# A minibinder against a bacterial thiamine-binding protein domain-containing protein

The target was a bacterial thiamine-binding protein domain-containing protein, or possibly one domain of it: MSVLMEFAVFPTDKGESVSAYVARVLRVVRQSGHPHQLTAMGTIVETETMAEATELLNRAYAVLAEDCNRVYATAKFDVRAGPMGRLEAKVKSVEEKVRGA

The starting minibinder had this sequence: MSEAIRFAERLIRKAEKAGDKFAAEDLKNILEAARKFSESGDKSKKAKARLKRKVKYWVIDIREEGASYLNGDLDRILRLIKRLVAEAKSNQ

All structures, and all gains, losses and ties in binding, were computational estimates rather than measurements.

## Contacts around target Q31, E48 and E88

Binding under the binder edits E25R, R50E and K56F was predicted to be severely impaired. In the starting design, binder E25 hydrogen-bonded to target Q31, while binder R50 and K56 formed salt bridges with target E48 and E88, respectively. The mutant could not be placed reliably on the target. Reversing one positive charge and removing another opposite these acids may have contributed. The starting design remained the parent, the best design so far and the basis for further edits.

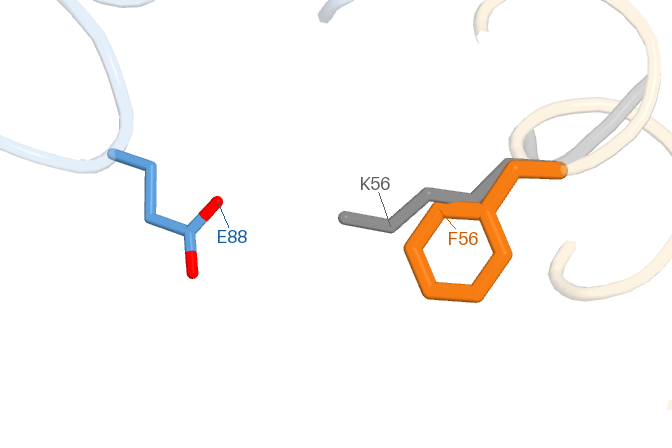
Binder K56F near target E88, with the mutant laid onto the parent's pose, the old side chain gray, the new one orange and the target residue blue. The close-ups each come from a single predicted structure, whose polar contacts are dashed; only those that persist from model to model count as bonds in the text.

Following K21E, F22D and N29S, the modelled complex was less stable, and the edits were dropped. Binder F22 had rested against target R27, binder N29 had hydrogen-bonded to the backbone of target Q31, and binder K21 had no regular partner. With no dependable model of the mutant complex, the loss could not be traced to one edit.

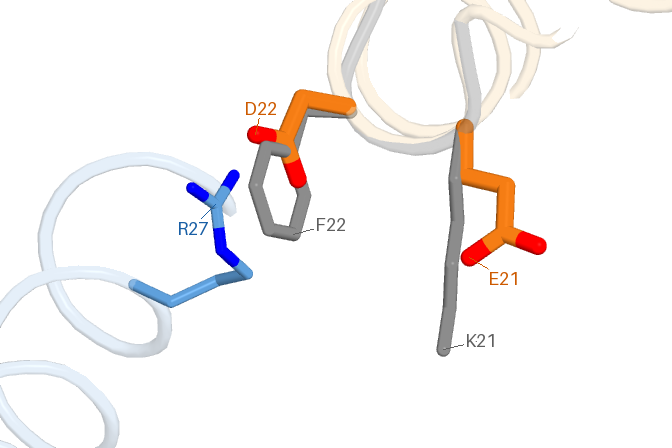
Binder F22D and K21E near target R27, with the mutant laid onto the parent's pose.

## The target helix bearing R27, R30 and Q31

Against the parent, D61G likely won on predicted binding. Binder D61, in helix 3, had lain against target R30, whereas the glycine made no lasting contact. Elsewhere, binder E25 and D26 gained salt bridges with target R27. Removing the side chain may have let the binder settle differently against this helix. This mutant became the parent.

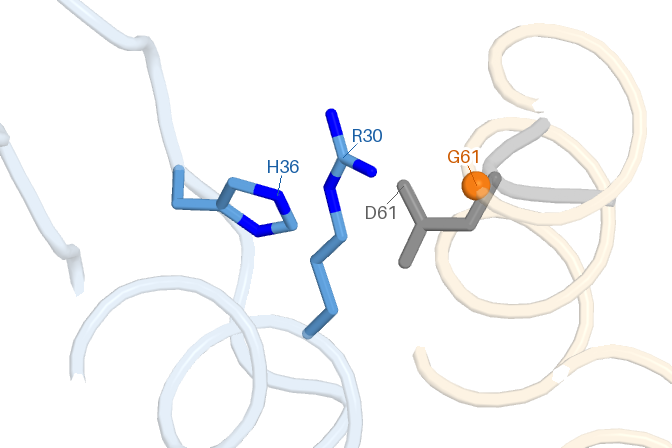
Binder D61G beside target R30 and H36.

The modelled interface after F7L, D26S and K52E was plausibly far more stable. Binder position 26, in helix 2, exchanged its salt bridge with target R27 for a hydrogen bond to target Q31. Binder F22 gained packing against target R30 and Q31, and its backbone hydrogen-bonded to that glutamine, although binder E25 lost its polar links to target R27 and Q31.

A small, neutral serine may have allowed the phenylalanine a closer fit. Binder positions 7 and 52 had no steady target contact before or after, but indirect effects could not be excluded. All three edits were carried forward with D61G as the new parent.

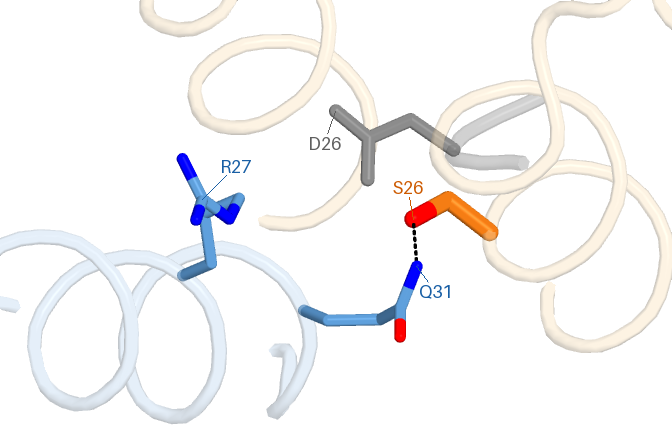
Binder D26S beside target R27 and Q31.

Predicted binding after F22L, S26Y and K54L was far worse than the parent's. Binder L22 reached only target R27. Binder Y26 lay against target R30 and Q31 without the serine's hydrogen bond, and binder L54 kept contact with target G33 but lost the lysine's bond to the backbone of target S32. Binder E64 also lost a hydrogen bond to target H36. The tyrosine's new packing apparently did not make up for these losses.

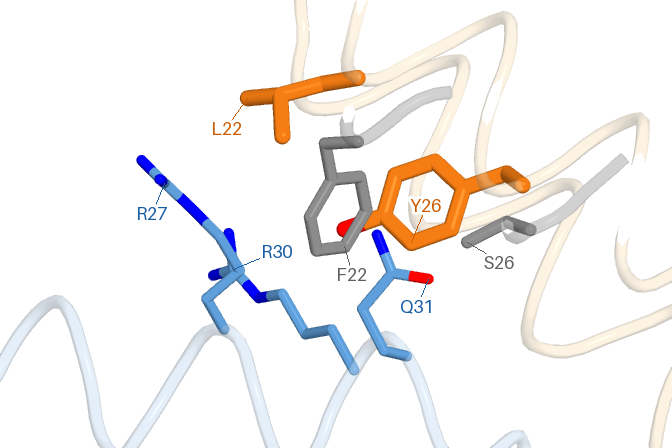
Binder F22L and S26Y beside target R27, R30 and Q31.

Under F22L alone, computed binding was strongly impaired. The leucine still touched target R27 and Q31, but lost the contact with target R30 and the backbone hydrogen bond to target Q31. Binder E25 also lost its packing against that glutamine. Hydrophobicity alone thus seemed insufficient: a broad, flat ring probably spanned these long target side chains better than a branched group could.

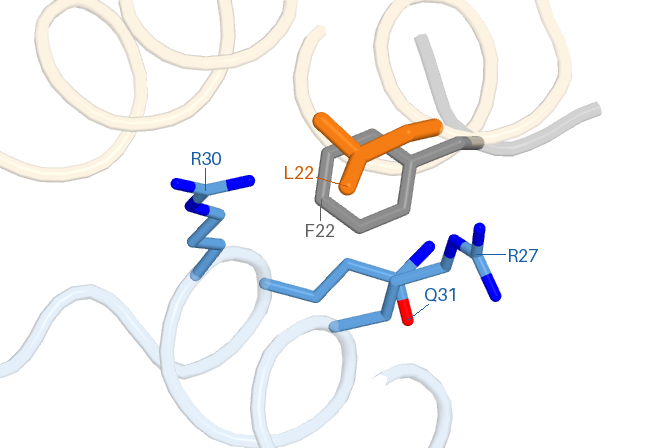
Binder F22L beside target R27, R30 and Q31.

Following N29Y, the complex was predicted to be about equally stable. Binder N29, in helix 2, only grazed target Q31 in this parent, and the tyrosine packed against it. The added contact brought no clear benefit, so the parent was kept.

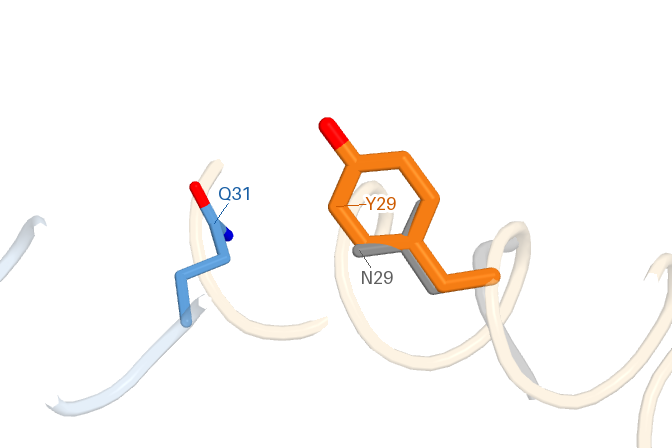
Binder N29Y beside target Q31.

Against the parent, the mutant with E25A, S26Y and W58L likely lost heavily on predicted binding. Binder W58, in helix 3, had covered target Q31, S32 and G33 and hydrogen-bonded to the glutamine's backbone. Leucine, which lacks the indole NH donor, lost that bond and the contact with target S32. Binder A25 scarcely reached target Q31, binder Y26 again replaced a hydrogen bond with packing, and binder F22 lost its hold on target R30 and Q31. The tyrosine may have crowded the phenylalanine, though it was never tested alone.

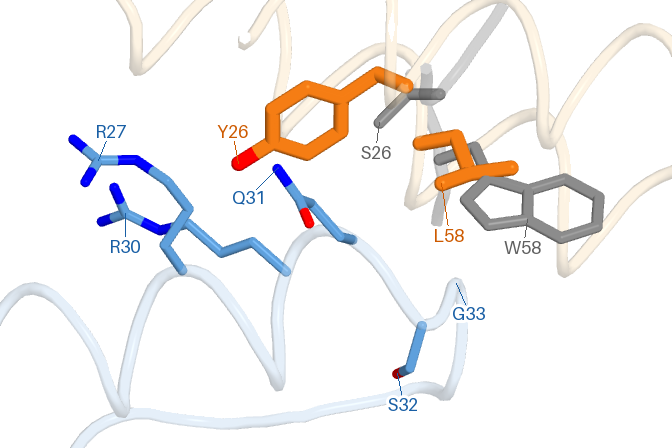
Binder W58L and S26Y beside target R27, R30, Q31, S32 and G33.

## The target loops opposite binder helix 3

The modelled interface after R50N, R53Y and K54Y was plausibly much less stable. Binder Y53 kept the arginine's contact with target P35 but lost its packing against target M84 and its salt bridge with target E48, which binder N50 hardly reached. Binder Y54 lay against target G33 and H34 without the bond to target S32. Removing three positive charges near an acidic part of the target was a likely cost.

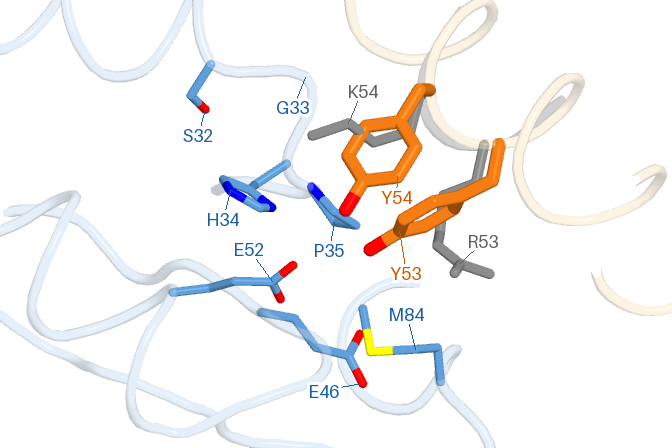
Binder R53Y and K54Y among target residues including G33, H34, P35 and M84.

Binding after S26T, R50Q and K56R was expected to be worse than the parent's. Binder T26 kept the hydrogen bond to target Q31, and binder Q50 gained one to target E48. However, binder R56 did not preserve the lysine's salt bridge with target E88, and binder F22 lost its backbone bond to target Q31. Even conservative replacements apparently disturbed the geometry.

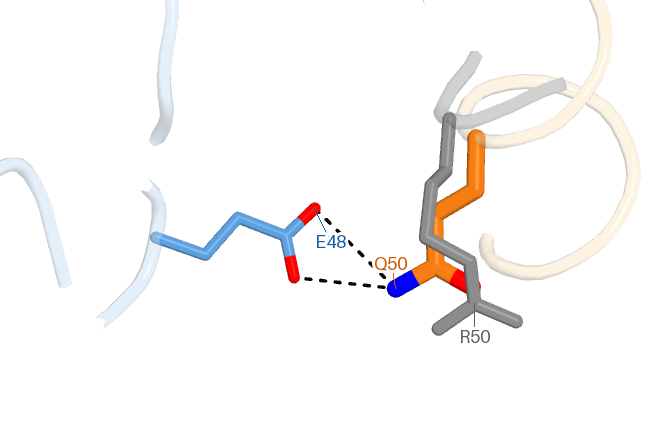
Binder R50Q beside target E48.

Predicted binding under K54N was roughly preserved, and the parent was retained. Binder K54 had touched target G33 and hydrogen-bonded to the backbone of target S32; the asparagine bonded to the backbone of target G33 instead. Positive charge therefore seemed dispensable here, perhaps because a neutral amide could also engage the target's main chain.

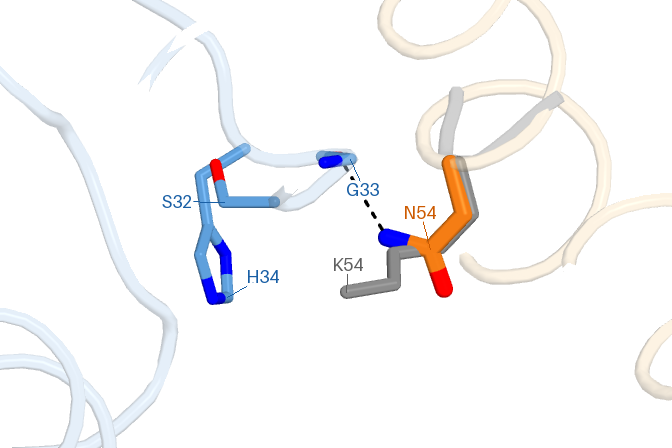
Binder K54N beside target S32, G33 and H34.

## The binder residues around target R30

Following F22L, G61Y and E65Q, the computed complex was far less stable, and no reliable binding arrangement emerged. Binder E65, in helix 3, had formed a salt bridge with target R30, which binder G61 only brushed. Lost charge and added bulk could both have hurt, but F22L had already caused a large predicted loss by itself.

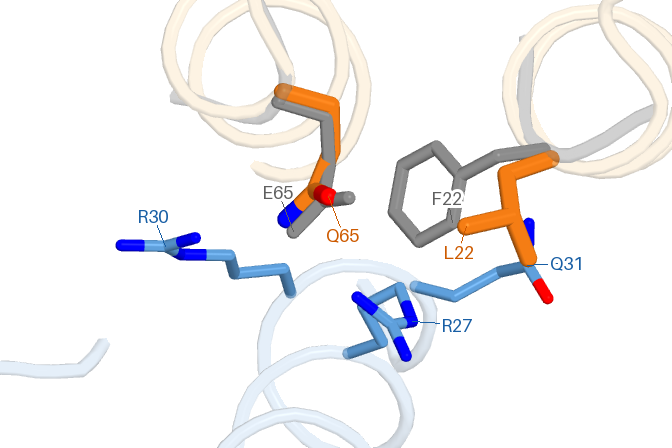
Binder F22L and E65Q near target R27, R30 and Q31, with the mutant laid onto the parent's pose.

Against the parent, the combination of F22Y, E64A and E65Q likely lost by a wide margin on predicted binding. Both binder glutamates had formed salt bridges with target R30, and both bridges vanished, along with the bond from binder E64 to target H36. Binder Y22, although aromatic, lost the contact with target R30 and the backbone bond to target Q31. Leaving the arginine almost unpartnered probably contributed.

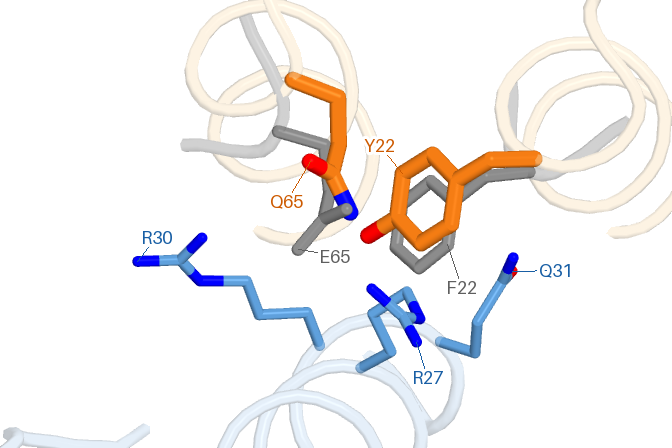
Binder F22Y and E65Q beside target R27, R30 and Q31.

After E25I, R50F and E64K, the predicted interface was plausibly far less stable. These binder positions had touched target Q31, E48 and R30, respectively. The mutant's placement was too uncertain to assign contacts, but a lysine could have repelled target R30, and a phenylalanine offered no complementary charge to target E48.

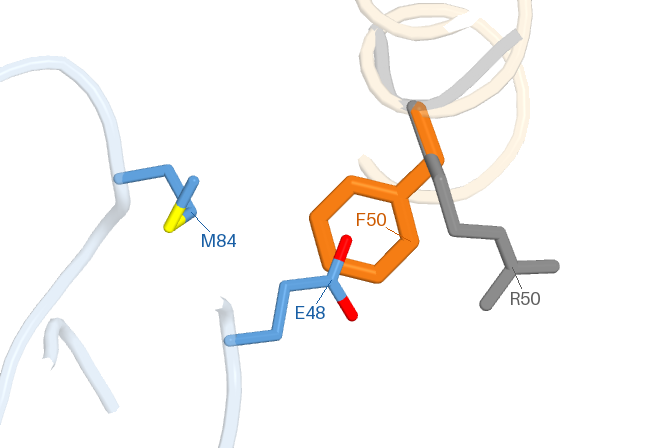
Binder R50F near target E48 and M84, with the mutant laid onto the parent's pose.

Computed binding after F22L, I60V and E64A fell far below the parent's. Binder L22 touched only target R27, and binder A64 lay against target R30 but could not form a salt bridge. Binder V60 lost a marginal contact with target H36, and binder S26 lost its bond to target Q31. The presence of F22L obscured what the other edits cost.

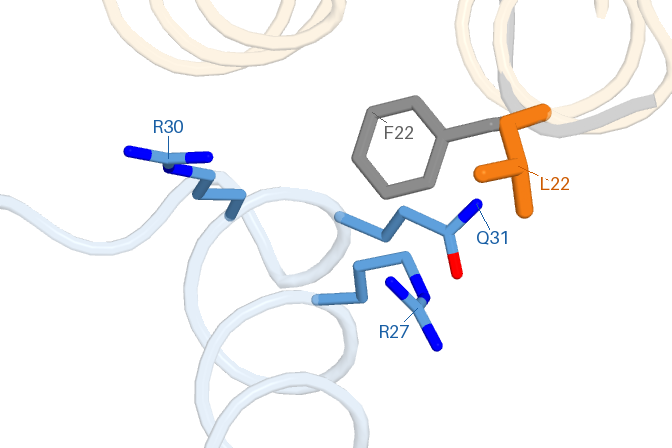
Binder F22L beside target R27, R30 and Q31.

## The basic side chains of binder helix 3

Under R50K, K54S and K56H, predicted binding was impaired. Binder K50 gained a salt bridge with target E48, but binder H56 lost the one with target E88, and binder S54 only skimmed target G33, without a hydrogen bond to the target backbone. The shorter side chains at binder positions 54 and 56 may have lacked the necessary reach.

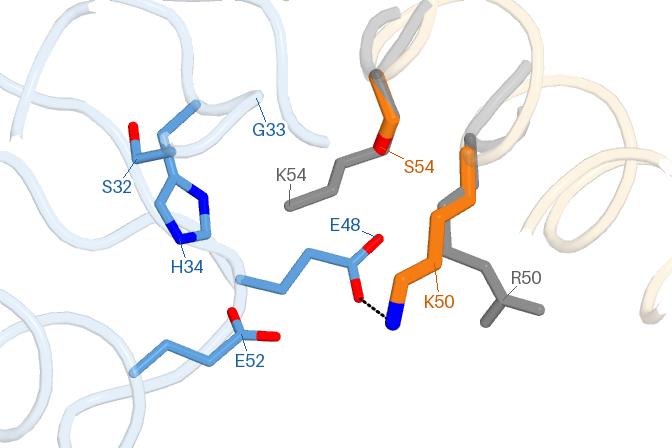
Binder R50K and K54S among target residues including S32, G33, H34 and E48.

## The interface as a whole

The best design carried F7L, D26S, K52E and D61G, and was predicted to bind far better than the starting design, with a confidently modelled interface.

Its sequence was: MSEAIRLAERLIRKAEKAGDKFAAESLKNILEAARKFSESGDKSKKAKARLERKVKYWVIGIREEGASYLNGDLDRILRLIKRLVAEAKSNQ

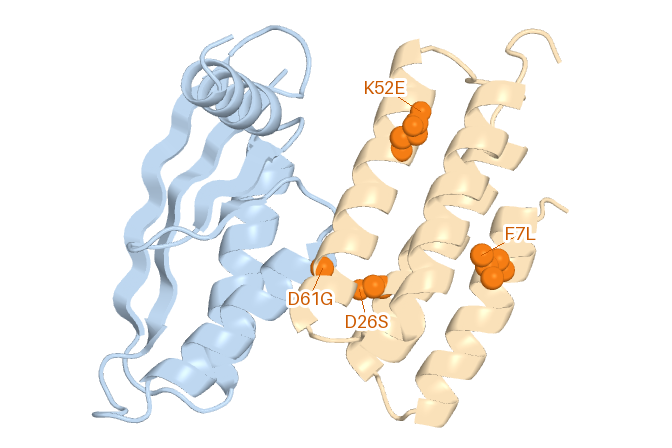
The whole final complex, with the target pale blue, the binder pale orange and the side chains that differ from the start as orange spheres.

The predictions favored a binder that fitted closely around target R27, R30 and Q31. The clearest preferences, from single edits, were phenylalanine over leucine at binder position 22 and glycine over aspartate at 61. Combined edits suggested a small hydrogen-bonding serine at binder position 26, tryptophan at 58 to cover target Q31 to G33, and glutamates at binder positions 64 and 65 to pair with target R30.

Along the rest of binder helix 3, the predictions favored arginines at 50 and 53 facing target E48, and lysine at 56 facing target E88, again on evidence from combined edits. Binder Y57 covered target G33 to P35 and hydrogen-bonded to target E88, but was never varied. Binder position 54 tolerated asparagine, and position 29 tolerated tyrosine. The predictions disfavored mutants that removed the ring at binder position 22, put a bulky side chain at 26, or gave up salt bridges and hydrogen bonds for packing alone.